# Fitting a minibinder to the helical face of an anti-sigma factor antagonist

The surface this binder covers is built mostly from helices. It mixes greasy side chains with small polar ones and a few positive charges, and a nearby loop contributes a phenylalanine. It belongs to an anti-sigma factor antagonist from Nonomuraea, and the sequence here may be one domain of that protein.

Target sequence: MLSPHRSAPEKGERMQEASMEMRTDEVLQVTLRGEIDFTNSTEINKRIKEAVTEYRPAAVRVDLSAVTFIDSTGVGVLVNAMRMANAARSEFRVVGPNRRISDQLRTMGLLAAFGLA

The starting minibinder, 92 residues long: MELTIDELISAVLKEAQKMIDKGVDPKDLKPQSAYVKNDDDNHYTLFLGFSLKGSDDFDVAFVSASSNLSKEELKDYIERFEEKADEWLAKQ

Structure prediction before any mutation:
Amino acid sequence: MLSPHRSAPEKGERMQEASMEMRTDEVLQVTLRGEIDFTNSTEINKRIKEAVTEYRPAAVRVDLSAVTFIDSTGVGVLVNAMRMANAARSEFRVVGPNRRISDQLRTMGLLAAFGLA
Amino acid sequence: MELTIDELISAVLKEAQKMIDKGVDPKDLKPQSAYVKNDDDNHYTLFLGFSLKGSDDFDVAFVSASSNLSKEELKDYIERFEEKADEWLAKQ
Repeated sequence: MLSPHRSAPEKGERMQEASMEMRTDEVLQVTLRGEIDFTNSTEINKRIKEAVTEYRPAAVRVDLSAVTFIDSTGVGVLVNAMRMANAARSEFRVVGPNRRISDQLRTMGLLAAFGLA
Repeated sequence: MELTIDELISAVLKEAQKMIDKGVDPKDLKPQSAYVKNDDDNHYTLFLGFSLKGSDDFDVAFVSASSNLSKEELKDYIERFEEKADEWLAKQ
């Protein structure tokens, strides 16, 4: 008998800028959307920490393909997620940044750390 | 195109200034740093930024990184950042 895999629970308030899905291959998919900045970074951090703690994934993947803008606070969200994954011995990568965001991450020296180089 | 430590500090203070200009109270800020060891075990990526007091996260401003640093060099860079950031905050 196969148990259904868990979907990310929606308890309370929904957040358009971030969603989490635990995939059947033990990857926690974190999908970010729109503008990631000071106004939403604290809540995004909280949700990622809760998901990693709850699901204990083998890997965390942060998808930026729908992200149009990210400031230094938003880049901090990515670094915080990487630190959390590393502490849990989970693999970490970022996928799908547009060219401007990829150039921004390159300038900050983050491509290798995020698995983009 | 690696930045020197002085250039990194300057860049992160500039980012923090942008956030203060947007209304973040400088009294709520503290310097924050972290590092990870690269895959080759000989190099580190250094992260410098600011957090809100009471947080261990990079909440407010963030830049990275420097490589080819020993553990002692990492300690030196972090100390220099914290000193410069504290001096800069005291003037805000």

All structures and binding effects described here are computed, not measured. Each mutant is made from the best design so far, called the reference, and compared with it.

## The binder's sheet and the target's hydrophobic patch

The first mutant has leucine in place of the binder's Phe47 and serine in place of its Phe62. Phe47, on the second strand, rests against the target's Val79, Met82 and Leu110. Phe62, on the third, covers the target's Val75, Gly76, Val79, Met108 and Leu110. In this mutant, the predicted bond is about as strong as in the reference, which stays.

Leu47 retains only the target's Leu110, and Ser62 hardly reaches the target. New contacts may compensate, including a backbone hydrogen bond from the binder's Ala61 to the target's Ser72.

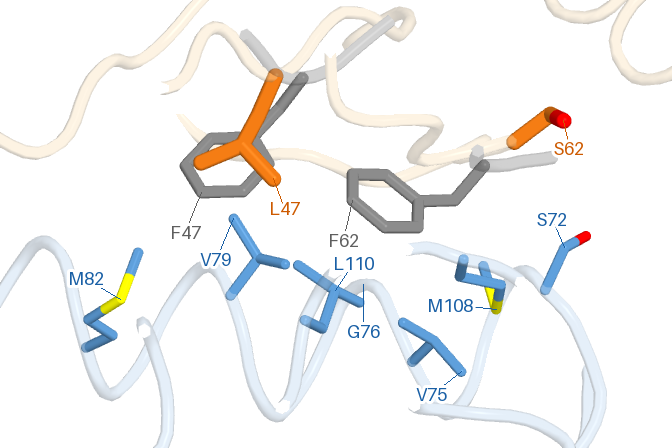
Serine at binder position 62 and leucine at 47, with old side chains gray, new ones orange, and target residues including Val79, Met82 and Leu110 blue. Throughout, dashed lines are the polar contacts of just the one model drawn; the description keeps to bonds found in a majority of the models.

Leucine in place of the binder's Phe62 removes the same ring but keeps the position greasy. This mutant seems, by prediction, to bind about as strongly as the reference, and is not kept. Leu62 touches only the target's Met108, which suggests that the ring's broad coverage is dispensable in this design.

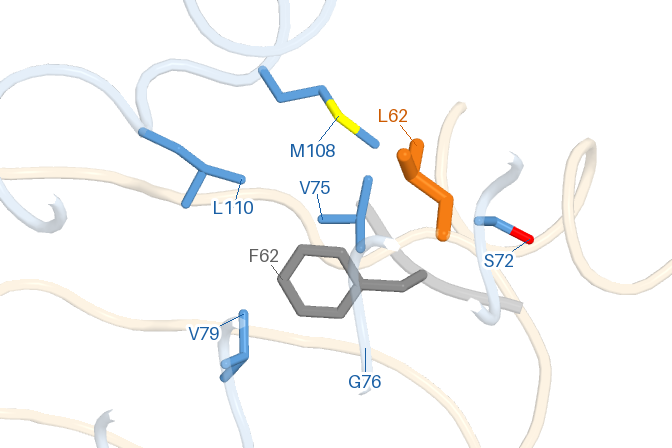
Leucine in place of binder Phe62, with target Val75, Val79, Met108 and Leu110.

## The loop leading into the third strand

The binder's Phe58 lies against the target's Val79 and Arg83, and its backbone hydrogen-bonds to the target's Asn80. With aspartate in its place, predicted binding is flat, and the reference stands. The binder shifts, with Asp58 making a backbone hydrogen bond to the target's Arg83 and binder Asp56 taking over a salt bridge to target Lys49. This rearrangement may offset the lost ring.

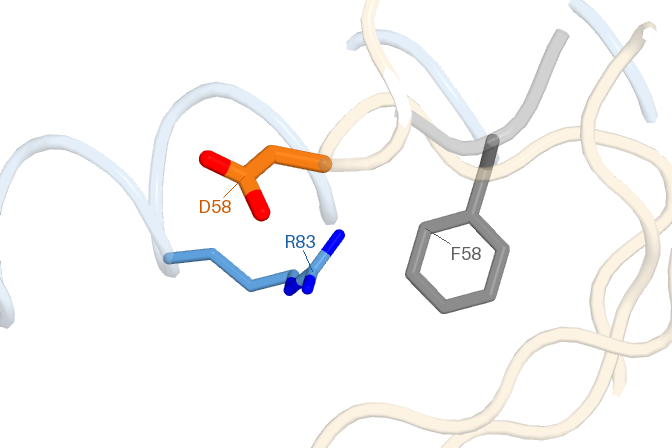
Aspartate in place of binder Phe58 beside target Arg83, with the old binder overlaid on the new pose.

Tyrosine in place of that same Phe58 comes with aspartate in place of the binder's Ser64, which touches the target's Leu110 and hydrogen-bonds to the backbone of its Met108. The pair is expected to weaken the complex and is dropped. No reliable bound arrangement emerges, so neither mutation can be singled out.

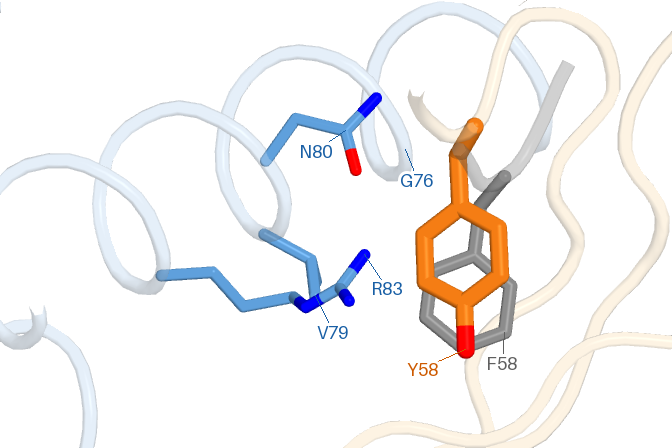
Tyrosine in place of binder Phe58, with target Gly76, Val79, Asn80 and Arg83.

Next is leucine in place of the binder's Asp59, a third-strand residue that only grazes the target's Asn45 and Thr73. In this mutant, the computed bond is far stronger, and it becomes the reference.

Leu59 itself merely brushes the target's Phe38 and Thr73. Around it, binder Met19 gains contact with target Thr73 and binder Lys22 with target Phe38, while binder Phe62 leaves much of the hydrophobic patch. Removing a charge, which is costly to shield from water, may let this region settle around the target's ring.

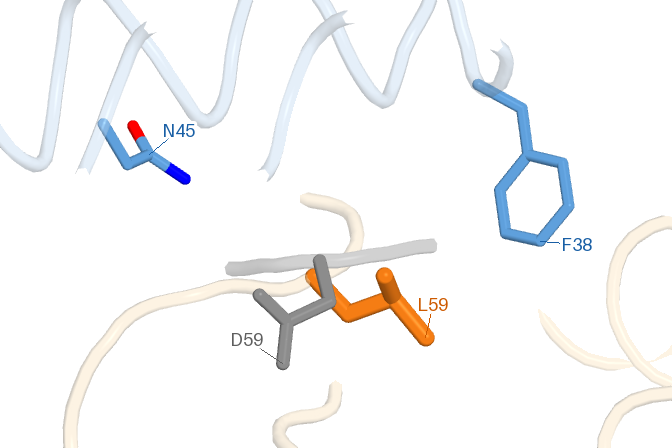
Leucine in place of binder Asp59, with target Phe38 and Asn45.

Proline in place of the new Leu59 is paired with arginine in place of the binder's Gln32, which lightly touches the target's Arg83. This mutant is predicted to bind far less strongly than the reference, and its placement is uncertain. Proline could disrupt the strand's hydrogen bonding, and the arginines could repel each other, but these effects cannot be separated.

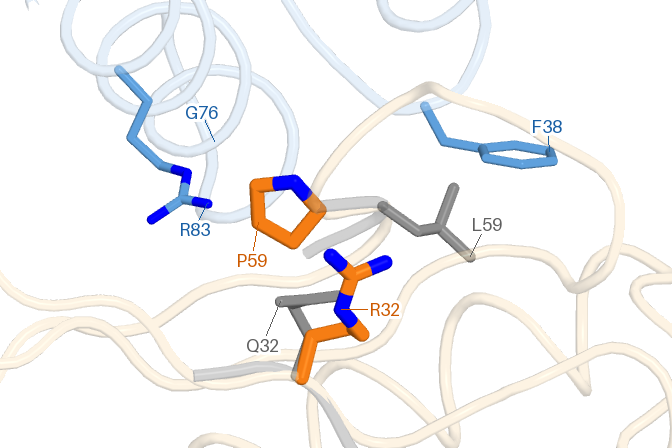
Proline at binder position 59 and arginine at 32, with target Phe38, Gly76 and Arg83.

Another mutant has glutamine in place of the binder's Met1, which has no lasting target contact, and threonine in place of its Phe58, which lies against the target's Val79, Asn80 and Arg83. Predicted binding is sharply down, with no dependable pose. The lost ring is a plausible cause, though it is not isolated here, and the starting design tolerates aspartate at that position.

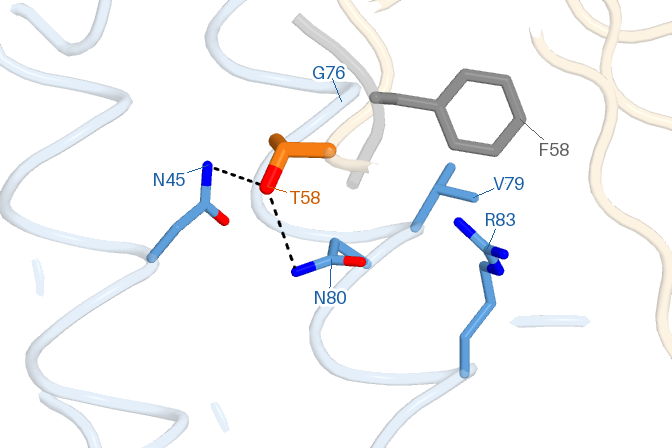
Threonine in place of binder Phe58, with target Val79, Asn80 and Arg83.

## The strands facing the target's Ser72 and Arg83

The binder's Val60 makes only glancing contact with the target's Ser72 and Thr73. Phenylalanine in its place is expected to strengthen the complex greatly, and it joins Leu59 in the reference. The ring lies against both target residues, and the binder's Phe62 trades the target's Met108 for Ser72. A broad, flat side chain probably covers surface that valine is too short to reach.

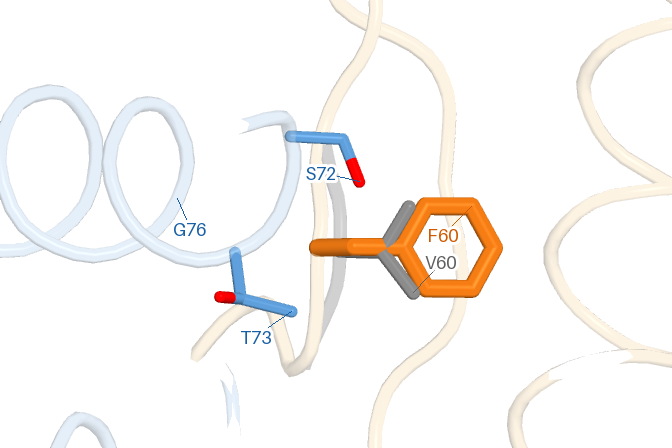
Phenylalanine in place of binder Val60, with target Ser72, Thr73 and Gly76.

Serine in place of the binder's Phe62 now comes alone, removing the ring from the target's Ser72. In this mutant, the modelled bond is weaker than in the reference. Ser62 only skims the target's Val75 and Met108. The ring appears to matter more in its new setting, so tolerance in one design need not carry into another.

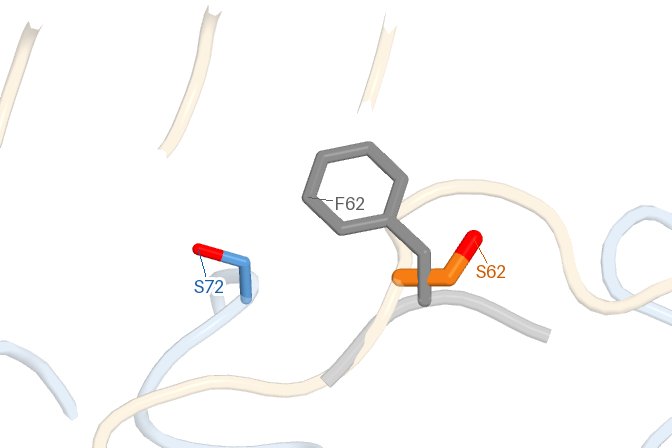
Serine in place of binder Phe62, beside target Ser72.

On the binder's first strand, Ala34 touches the target's Arg83. With aspartate in its place, the mutant is predicted to bind about as strongly as the reference, so alanine stays. Asp34 keeps the contact and adds a salt bridge to that arginine. The attraction may only repay the cost of pulling water away from the charges.

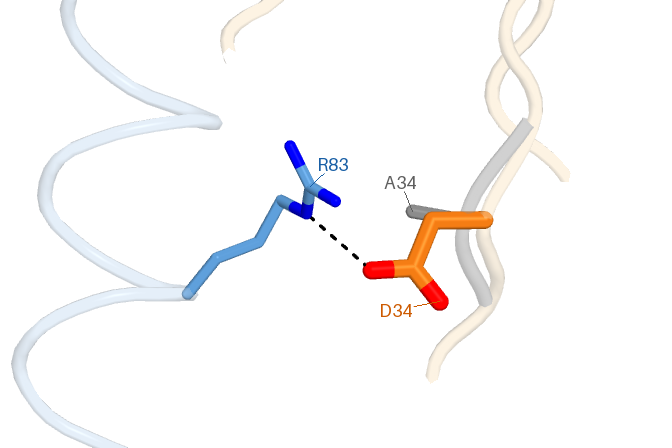
Aspartate in place of binder Ala34, beside target Arg83.

Leucine in place of the binder's Phe47 returns, this time with phenylalanine in place of its Ala61. Phe47 covers the target's Val79, Met82 and Leu110, while Ala61 hydrogen-bonds backbone to backbone with the target's Ser72. Computed binding falls far below the reference.

Phe61 reaches the target's Val75, Gly76, Val79 and Leu110, but Leu47 keeps only Val79. Binder Phe60 also loses target Thr73, and binder Phe62 loses target Ser72. The added bulk may pry the strand away, though either mutation could contribute.

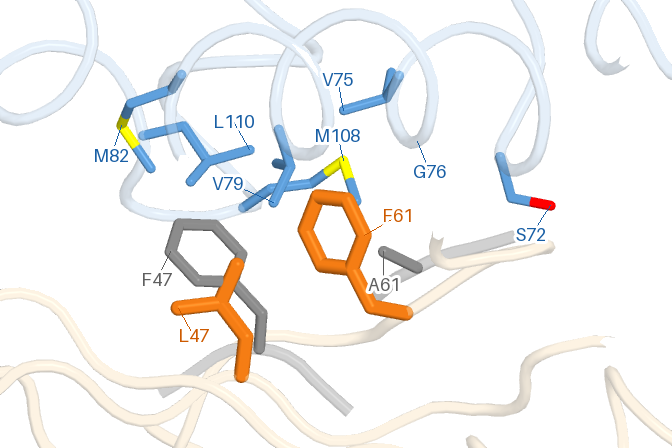
Phenylalanine at binder position 61 and leucine at 47, with target Ser72, Val75, Val79 and Leu110.

## Around the target's Phe38

The binder's Leu59 sits at the fringe of the target's Phe38, Ser41, Thr42 and Thr73. Glutamate in its place is expected to weaken the complex. Glu59 makes little contact, the binder's Met19 and Val24 both lose the target's Phe38, and Met19 also leaves target Thr73. With both acidic residues faring worse than leucine, negative charge here likely unsettles the hydrophobic cluster.

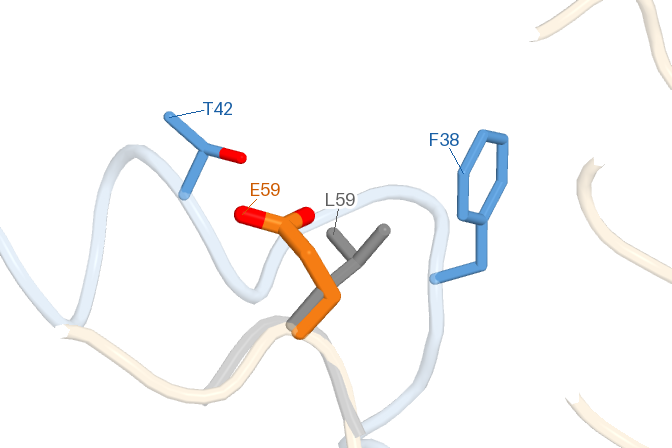
Glutamate in place of binder Leu59, with target Phe38 and Thr42.

Methionine in place of the binder's Val24 comes with alanine in place of its Asp57. Val24 touches the target's Phe38, while Asp57 forms a salt bridge with the target's Lys49 and leans on its Asn80. By prediction, this mutant binds less strongly than the reference. Met24 preserves the ring contact, but Ala57 cannot form the bridge, and binder Met19 loses target Thr73. The missing charge is a reasonable suspect, though it is not tested alone.

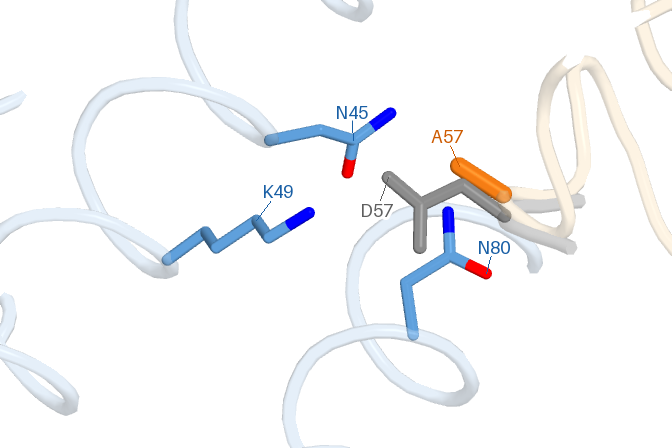
Alanine in place of binder Asp57, with target Asn45, Lys49 and Asn80.

## Along the target's Ser72 and Thr73

Tyrosine in place of the binder's Phe60 adds a hydroxyl to the ring covering the target's Ser72 and Thr73. Predicted binding drops steeply against the reference. Tyr60 touches the same residues, so the contacts do not explain the loss. Perhaps the hydroxyl lacks room or a hydrogen-bond partner.

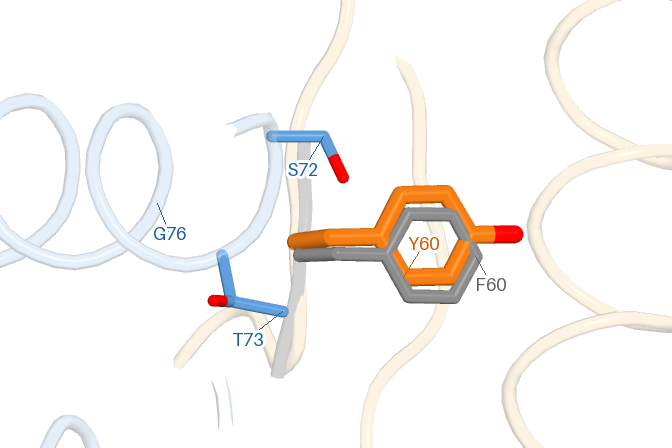
Tyrosine in place of binder Phe60, with target Ser72, Thr73 and Gly76.

Glutamine in place of the binder's Ala61 enlarges the residue whose backbone bonds to the target's Ser72. In this mutant, the computed bond with the target is far weaker than in the reference. Gln61 reaches target Val79, while binder Phe62 loses target Ser72. That echoes the Phe61 mutant and suggests that a small side chain lets the strand sit close.

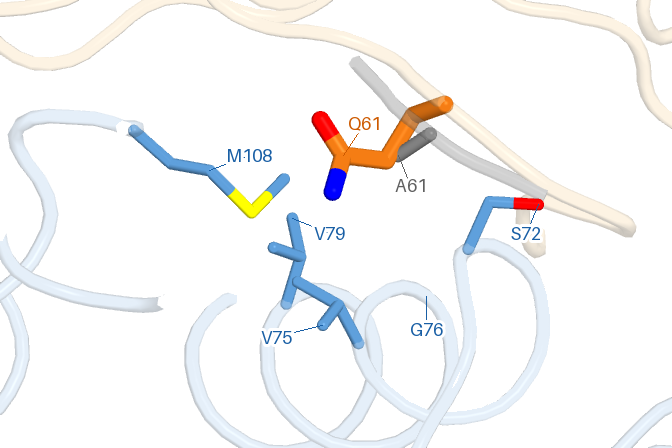
Glutamine in place of binder Ala61, with target Ser72, Val75 and Val79.

From the binder's first helix, Met19 reaches the target's Phe38 and Thr73. With aspartate in its place, the mutant is modelled as binding less strongly than the reference. Asp19 finds no stable partner on the target, binder Val24 loses target Phe38, and binder Phe60 loses target Thr73. A short, charged side chain probably cannot hold this cluster together as methionine does.

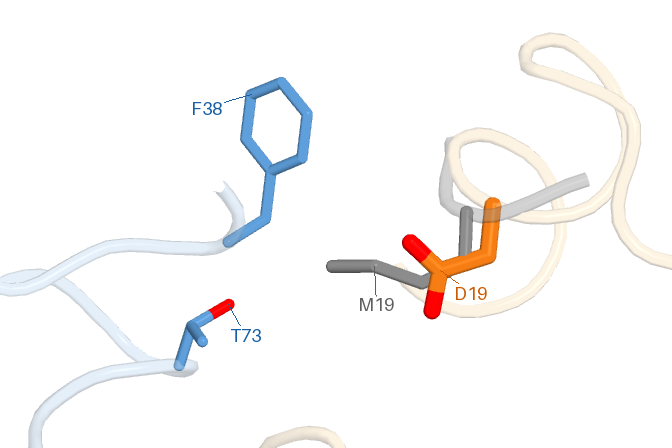
Aspartate in place of binder Met19, with target Phe38 and Thr73.

Tyrosine in place of the binder's Phe62 alters the other ring against the target's Ser72. Predicted binding is down, and the reference stays. Tyr62 keeps that contact, leaving the cause unclear, though both polar replacements fall short of phenylalanine in this design.

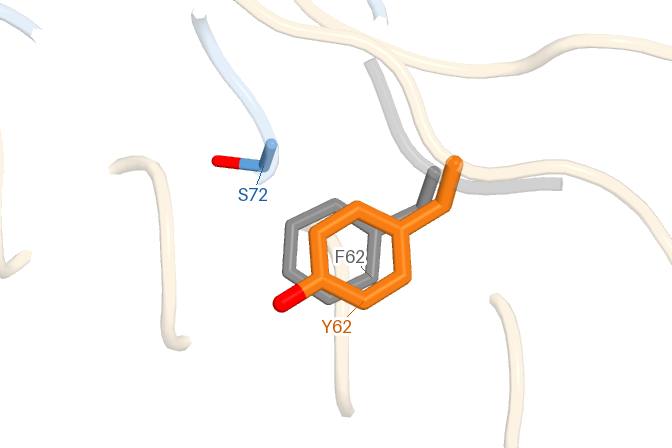
Tyrosine in place of binder Phe62, beside target Ser72.

## Beside the target's Met108 and Leu110

Isoleucine in place of the binder's Phe47 comes with alanine in place of its Val63. Phe47 contacts the target's Val79, Met82 and Leu110, and Val63 contacts the target's Met108 and Leu110. The pair is expected to strengthen the complex, and both mutations are kept.

Ile47 gives up target Met82, while Ala63 retains valine's partners. Elsewhere, binder Glu2 meets target Thr107, binder Val36 meets target Ala113, and binder Asp57 hydrogen-bonds to target Asn45. Smaller hydrophobic side chains may let the surfaces approach more closely, but neither mutation can claim the gain alone.

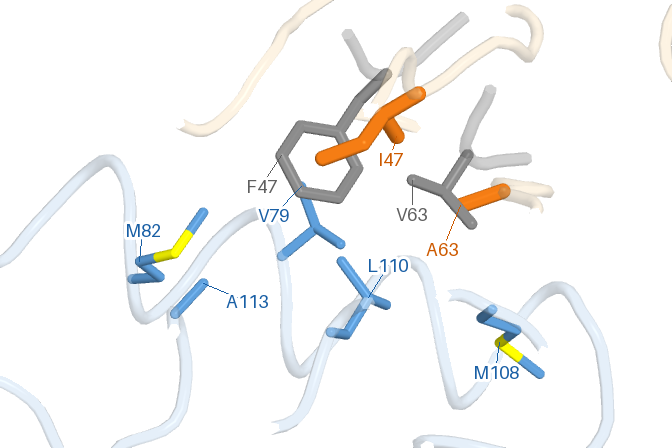
Isoleucine at binder position 47 and alanine at 63, with target Val79, Met82, Met108, Leu110 and Ala113.

## The whole interface

That mutant is the best design overall. It carries Ile47, Leu59, Phe60 and Ala63, and is predicted to bind far better than the start.

Final sequence: MELTIDELISAVLKEAQKMIDKGVDPKDLKPQSAYVKNDDDNHYTLILGFSLKGSDDFLFAFASASSNLSKEELKDYIERFEEKADEWLAKQ

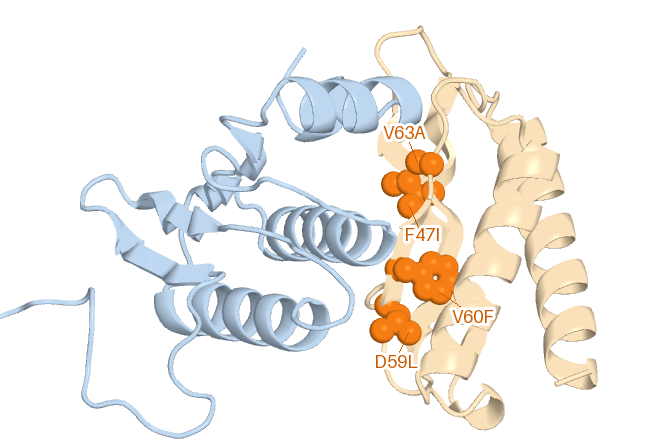
The final complex, with the target pale blue, the binder pale orange, and side chains that differ from the start as orange spheres.

The predictions favor a third strand that lies close along the target, with phenylalanine at binder position 60 over the target's Ser72 and Thr73, a small alanine at 61 and, once Phe60 is present, phenylalanine at 62. Backbone hydrogen bonds tie binder Ala61 to target Ser72, and binder Ser64 and Ala65 to target Met108.

Around the target's Phe38, they favor hydrophobic binder residues, notably Met19 and Leu59. Over the target's Val79, Met108 and Leu110, they favor the compact pairing of Ile47 and Ala63. The binder's Asp57 and Phe58 look worth keeping, although that evidence comes from double mutants, while an added salt bridge to the target's Arg83 brings no predicted gain.

The binder changes to avoid, on these predictions, are negative charge at 19 or 59, bulk at 61, tyrosine at 60 or 62, and probably proline within the third strand.